Fitting a minibinder to a halobacterial output domain

The surface that this binder covered on its target, a Halobacterial output domain-containing protein from Halobacteria, was an exposed strand edge and the helical stretch beside it, where acidic and hydrophobic side chains sat close together. All the structures and binding effects described here came from computation, with nothing measured.

Target sequence: MTLHTTHRSSPVVPRIIELIAEADGVDPTSMTPPLADVVDPDALNELIEHGTDDADRTFEVRFSYRGYEVVVTDDGDVSLE

Starting binder, 85 residues: SNTIEAEVKVPAEEGEPDKGVSLQITISYNIENMSLEEFLRSSEEELEELKKIKREKGKSKRFRRFYRRVIKAVRLIIEQVKAQQ

Folding the sequences together gives this model.
Amino acid sequence: MTLHTTHRSSPVVPRIIELIAEADGVDPTSMTPPLADVVDPDALNELIEHGTDDADRTFEVRFSYRGYEVVVTDDGDVSLE
Amino acid sequence: SNTIEAEVKVPAEEGEPDKGVSLQITISYNIENMSLEEFLRSSEEELEELKKIKREKGKSKRFRRFYRRVIKAVRLIIEQVKAQQ
């Protein structure tokens, strides 16, 4: 059975926030500084969303936030180092 | 098989540091059975698409700066590959 009944592009910025909030054990709404102080969230989301249309190209965006090195790839994968 | 990987890192904006932020963009390409000429052509097309997104009305200054860094990374890769021919 192929299920795409709830398929949506998942914005990467909310996933970054959830991942770090979980890693730090804090409420996402209490995270300081806001992620927007570090990287433009609309630009990051749009780059990742549009970048996934090119199967032969990979973008990685790396930045420091709350003591983690956040790594985002153009396929939407998020990892903390 | 033939694989072309190109990686370029663009450091934080030169001369305009955002306080407390280190943004690094890494671009890599994995290309199988694609000629070097086809790689360059598709890269130029991607570059034009990125420029269109950057020029869209209503985008903030920070949005455009982010895309400028991405565009620079792609342009550097194209230049490096062309220099090898």

The binder's second strand paired with the target's strand through backbone hydrogen bonds to D56, T58, E60 and R62. Its second helix lay over the target's V39, A43, L44 and L47, while its first helix reached the target's H50 and R57. Each candidate was compared with the parent sequence, the best design up to that point. All substitutions were in the binder.

The first candidate, S60V with R62Y, was a poorer predicted binder than the starting sequence. Valine in the loop could not make serine's hydrogen bond to the target's D40. Tyrosine in the second helix still rested against that aspartate, but lost arginine's hydrogen bond to the target's A36 backbone. Removing a positive charge beside an acidic patch may also have hurt.

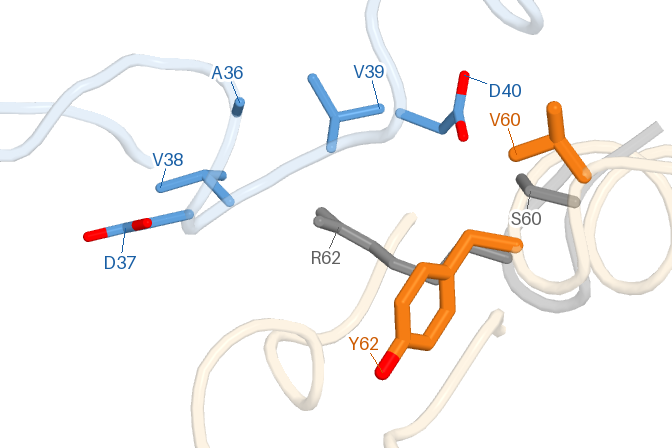
S60V and R62Y beside target residues A36 to D40, with old side chains in gray, new ones in orange and target residues in blue. The close-ups each come from a single predicted structure, whose polar contacts are dashed; the discussion ignores those that don't recur across predictions.

F63L with V74Y, both in the second helix, was also predicted to bind worse. The binder's F63 had spread across the target's D42, A43 and E46, and the smaller leucine no longer reached that glutamate. The new tyrosine only grazed the target's R57 and F59, so its bulk probably offered little compensation.

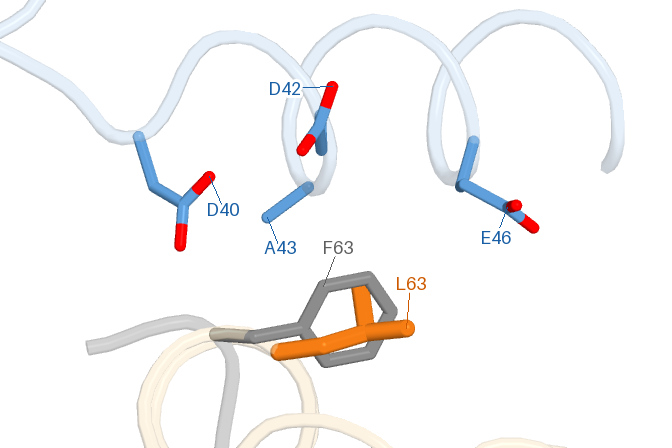
F63L with the target's D40, D42, A43 and E46.

Pairing F63K with Y67A gave a far poorer predicted binder. The complex could not be modelled reliably, leaving no new contacts to interpret. Both rings had covered the target's A43, and the tyrosine had also touched its L47. Losing so much nonpolar surface at once was a plausible cause.

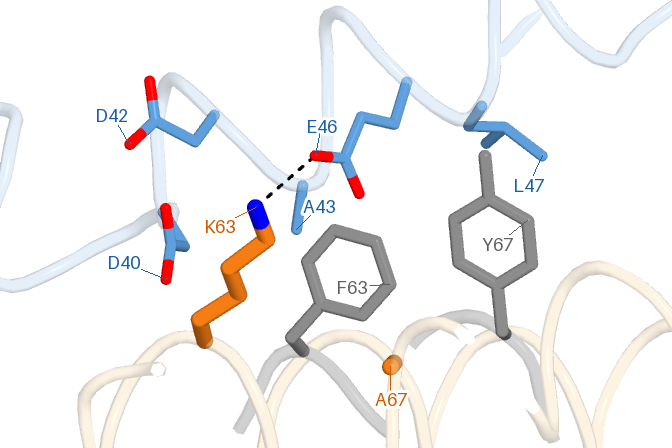
F63K and Y67A with the target's D42, A43, E46 and L47.

Y29F with Y67F was predicted to bind better and became the parent sequence. Each substitution removed a hydroxyl and kept a ring. On the binder's strand, F29 still leaned against the target's R57. The binder's F67 gave up a hydrogen bond to the target's L47 backbone, but stayed against A43 and L47 and added E46. Nonpolar contact may have mattered more than that bond, though neither substitution was tried alone.

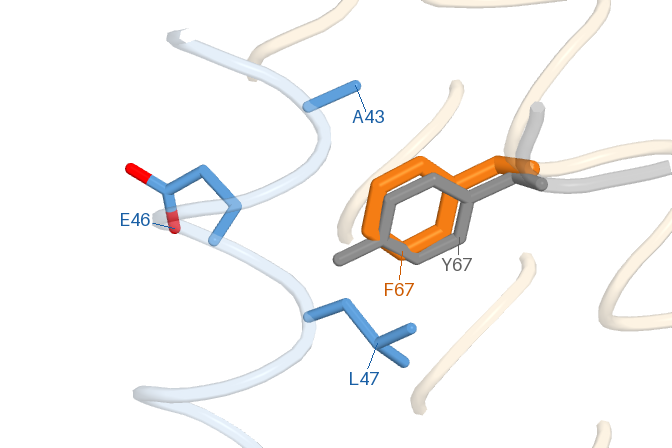
Y67F with the target's A43, E46 and L47.

The candidate carrying L23N and E46R was a poorer predicted binder. On the binder's strand, leucine had touched the target's V39 and F63, whereas polar asparagine only skimmed D37 and V38. In the first helix, glutamate had formed a salt bridge with the target's R57 and a hydrogen bond to H50, despite lying near the like-charged D54. Arginine bonded to the backbone of the target's L47 and H50 instead. The strand pairing also slipped, so several losses could have contributed.

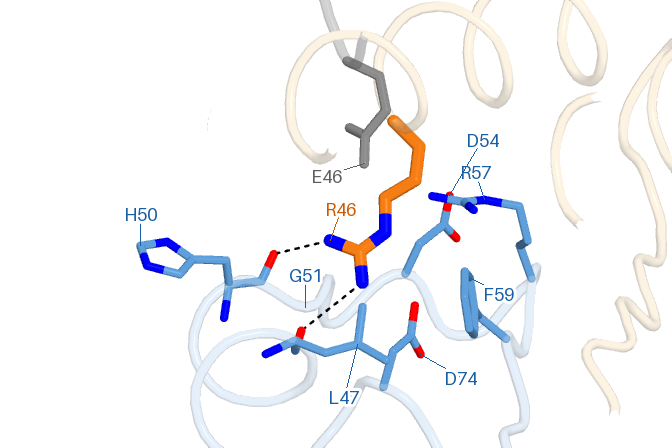
E46R with the target's L47, H50, D54 and R57.

With E13L and K57L, the binder was predicted to bind much worse. The loop leucine at position 13 hardly reached the target's D37. At the end of the first helix, lysine had formed a salt bridge with the target's E46, and leucine could only nestle against that residue and A43. The binder shifted and lost its backbone bond to the target's R62, suggesting that the charge pair had helped position it.

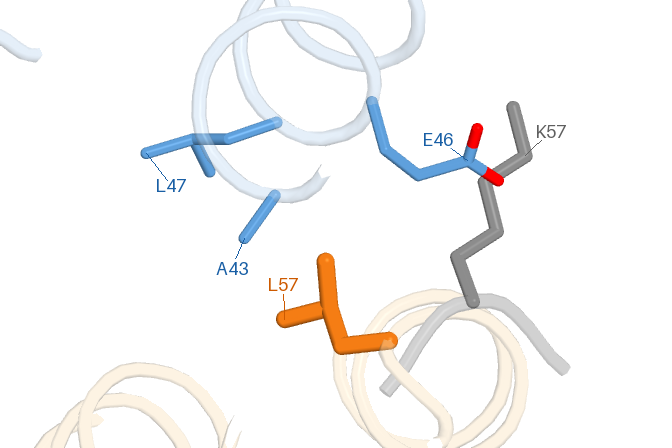
K57L with the target's A43, E46 and L47, the old binder overlaid on the new pose.

F29I with F63D likewise made a far poorer predicted binder. Isoleucine kept little of the ring's contact with the target's R57. Aspartate retained a backbone hydrogen bond to the target's D40, but lost the packing against D42, A43 and E46 and put a negative charge near D40. Repulsion probably compounded the loss of the rings.

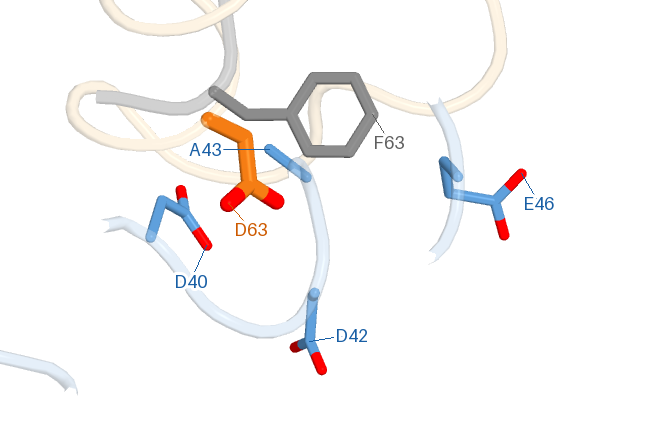
F63D with the target's D40, D42, A43 and E46.

F67W left predicted binding about the same, and the parent sequence was kept. Tryptophan touched the same target residues as phenylalanine, A43, E46 and L47. This site apparently had room for a larger ring without rewarding it.

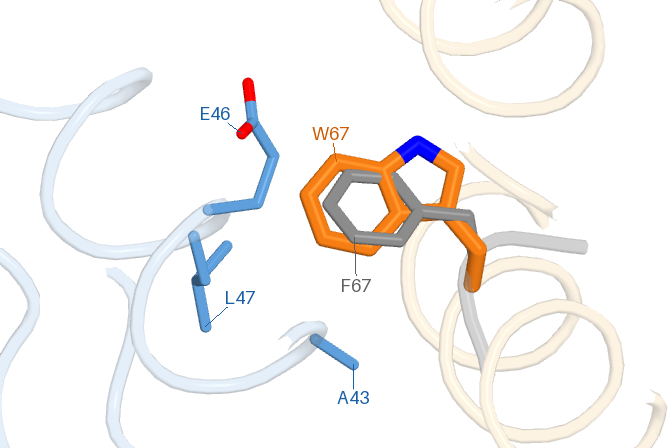
F67W with the target's A43, E46 and L47.

E16D with F67L was predicted to bind about as well as the parent, and was not carried forward either. Shortening the acidic loop residue at position 16 removed a close approach to the target's like-charged D37, while leucine kept only the contact with the target's A43. Either the effects offset each other, or position 67 did not strictly need a ring.

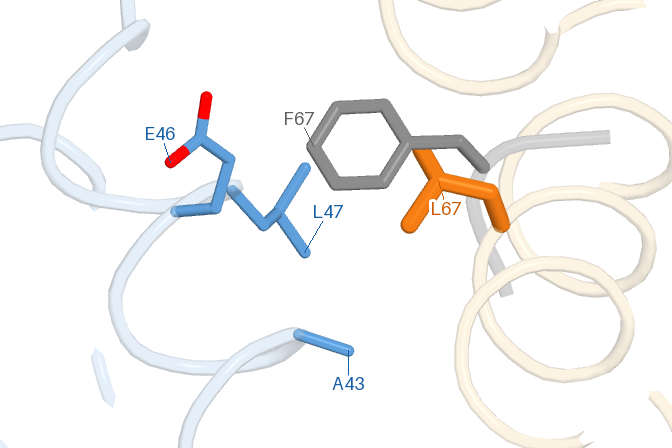
F67L with the target's A43, E46 and L47.

L23Y produced a better predicted binder, which took over as the parent sequence. Leucine had touched the target's V39 and F63, and tyrosine kept V39 while exchanging F63 for V61. No hydrogen bond appeared for its hydroxyl, so the gain may have come from how the flat ring fitted between the target's strand and the neighboring loop.

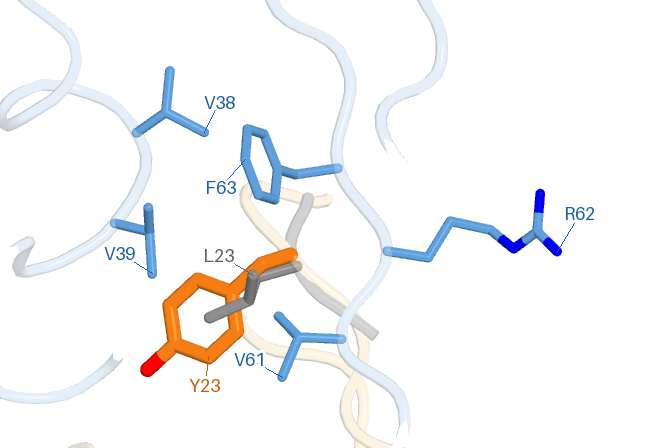
L23Y with the target's V39, V61 and F63.

Combining N30Y with I53A gave a design predicted to bind far worse. The backbone at binder position 30 had bonded to the target's D56, but now paired with T58, with the tyrosine touching and hydrogen bonding to E60. The strand had slid by two residues, moving the whole binder. In the first helix, alanine also lost isoleucine's contact with the target's H50.

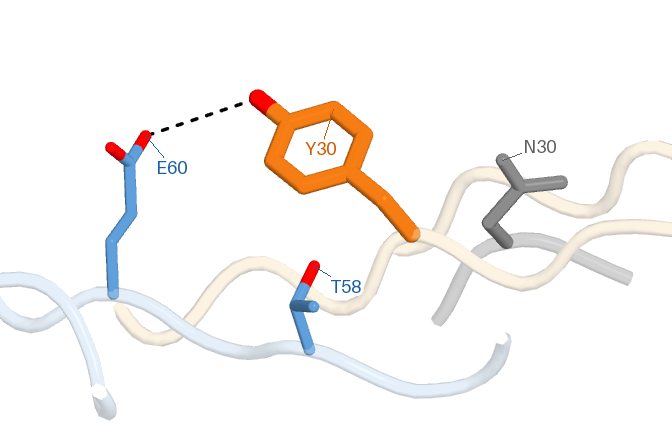
N30Y with the target's T58 and E60, the old binder overlaid on the new pose.

Y23W was a poorer predicted binder than its parent. Tryptophan met the target's F63 in place of V39 and V61, and the binder's F66 lost touch with V39 too. The double ring was probably too bulky to sit where tyrosine had.

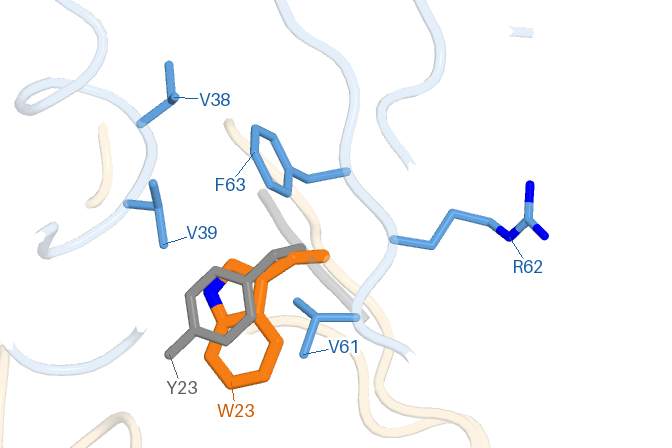
Y23W with the target's V39, V61 and F63.

The first-helix pair E49A and L50F was predicted to bind worse. Position 49 only brushed the target's H50 before and after, while phenylalanine pressed against the target's L47, H50 and F59, which leucine had met lightly or not at all. These added contacts did not explain the outcome.

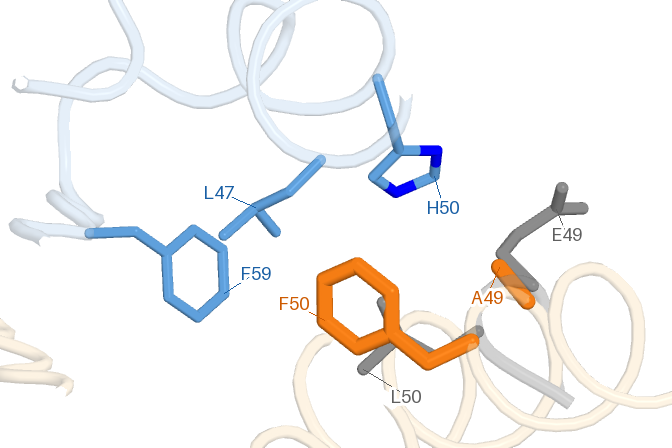
E49A and L50F with the target's L47, H50 and F59.

S22Y with Q24K, on the binder's pairing strand, also yielded a poorer predicted binder. Serine had hydrogen bonded to the backbone of the target's V38, and tyrosine traded that for glancing contacts along the target's strand. Lysine preserved the backbone bond to the target's R62 but lay against that similarly charged residue. Either change could have been responsible.

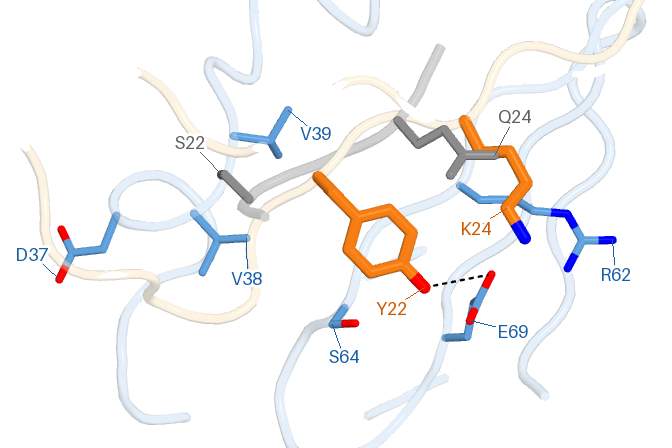
S22Y and Q24K with the target's V38, R62 and S64.

N30Y on its own was predicted to bind worse. Position 30 again switched from the target's D56 to T58 as the strand slid, and the binder's Y23 moved from the target's V39 to V38. The tyrosine was therefore enough to alter the modelled pairing, and the steeper drop seen earlier suggested that I53A had carried a cost of its own.

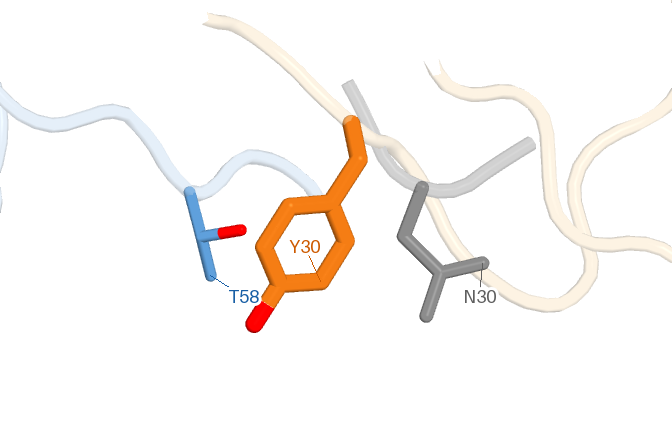
N30Y with the target's T58, the old binder overlaid on the new pose.

V10S with E16D was a better predicted binder and became the parent sequence. Neither position, one in the binder's first strand and one in the following loop, had a lasting contact with the target before or after. The interface offered no explanation, and the gain could not be assigned to either substitution.

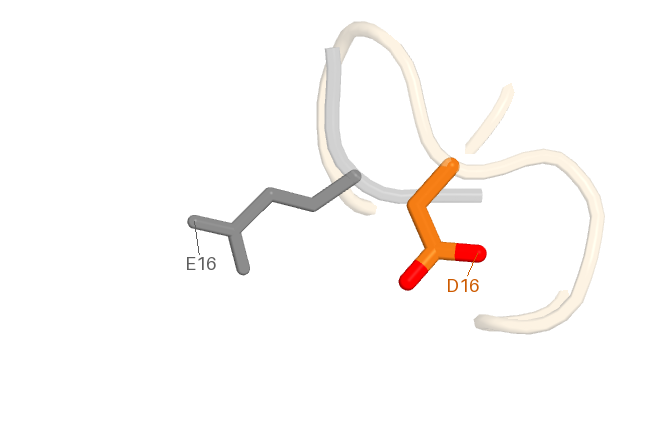
E16D, with no target residue near enough to be drawn.

That design was the best overall, carrying V10S, E16D, L23Y, Y29F and Y67F. It was predicted to bind far better than the starting sequence, with a confidently modelled interface.

Final binder: SNTIEAEVKSPAEEGDPDKGVSYQITISFNIENMSLEEFLRSSEEELEELKKIKREKGKSKRFRRFFRRVIKAVRLIIEQVKAQQ

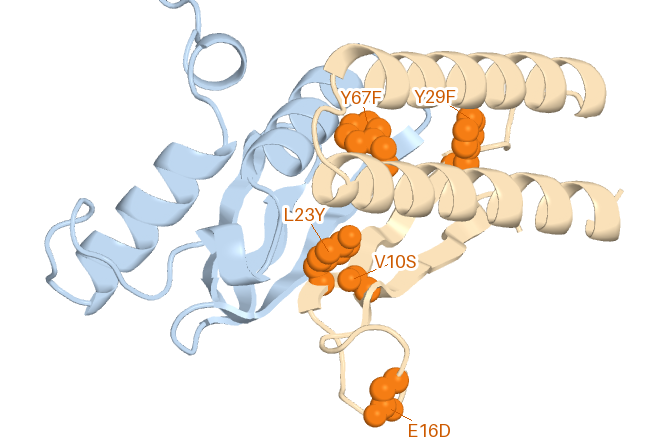
The final complex, with the target in pale blue, the binder in pale orange and side chains differing from the start as orange spheres.

For this target, the predictions favored a strand held in register, with binder positions 24, 26, 28 and 30 paired to the target's R62, E60, T58 and D56. Along that binder strand, tyrosine was preferred to leucine or tryptophan at 23, and asparagine to tyrosine at 30. The best design also had phenylalanine at 29, against the target's R57.

Over the target's helical patch, the predictions favored nonpolar cover from the binder's F63, F66, F67 and V70, centered on the target's A43 and L47. Position 67 tolerated several large hydrophobic side chains, while every candidate that replaced the binder's F63 fared worse, though always alongside another substitution.

At the rim, with the same caveat, the predictions favored keeping the binder's E46 opposite the target's R57, its K57 opposite the target's E46, its I53 against the target's H50, and its S22 and R62 bonded to the target's backbone. They argued against acidic side chains near the target's D40, against removing rings from the second helix together, and against adding bulk that disturbed the strand pairing.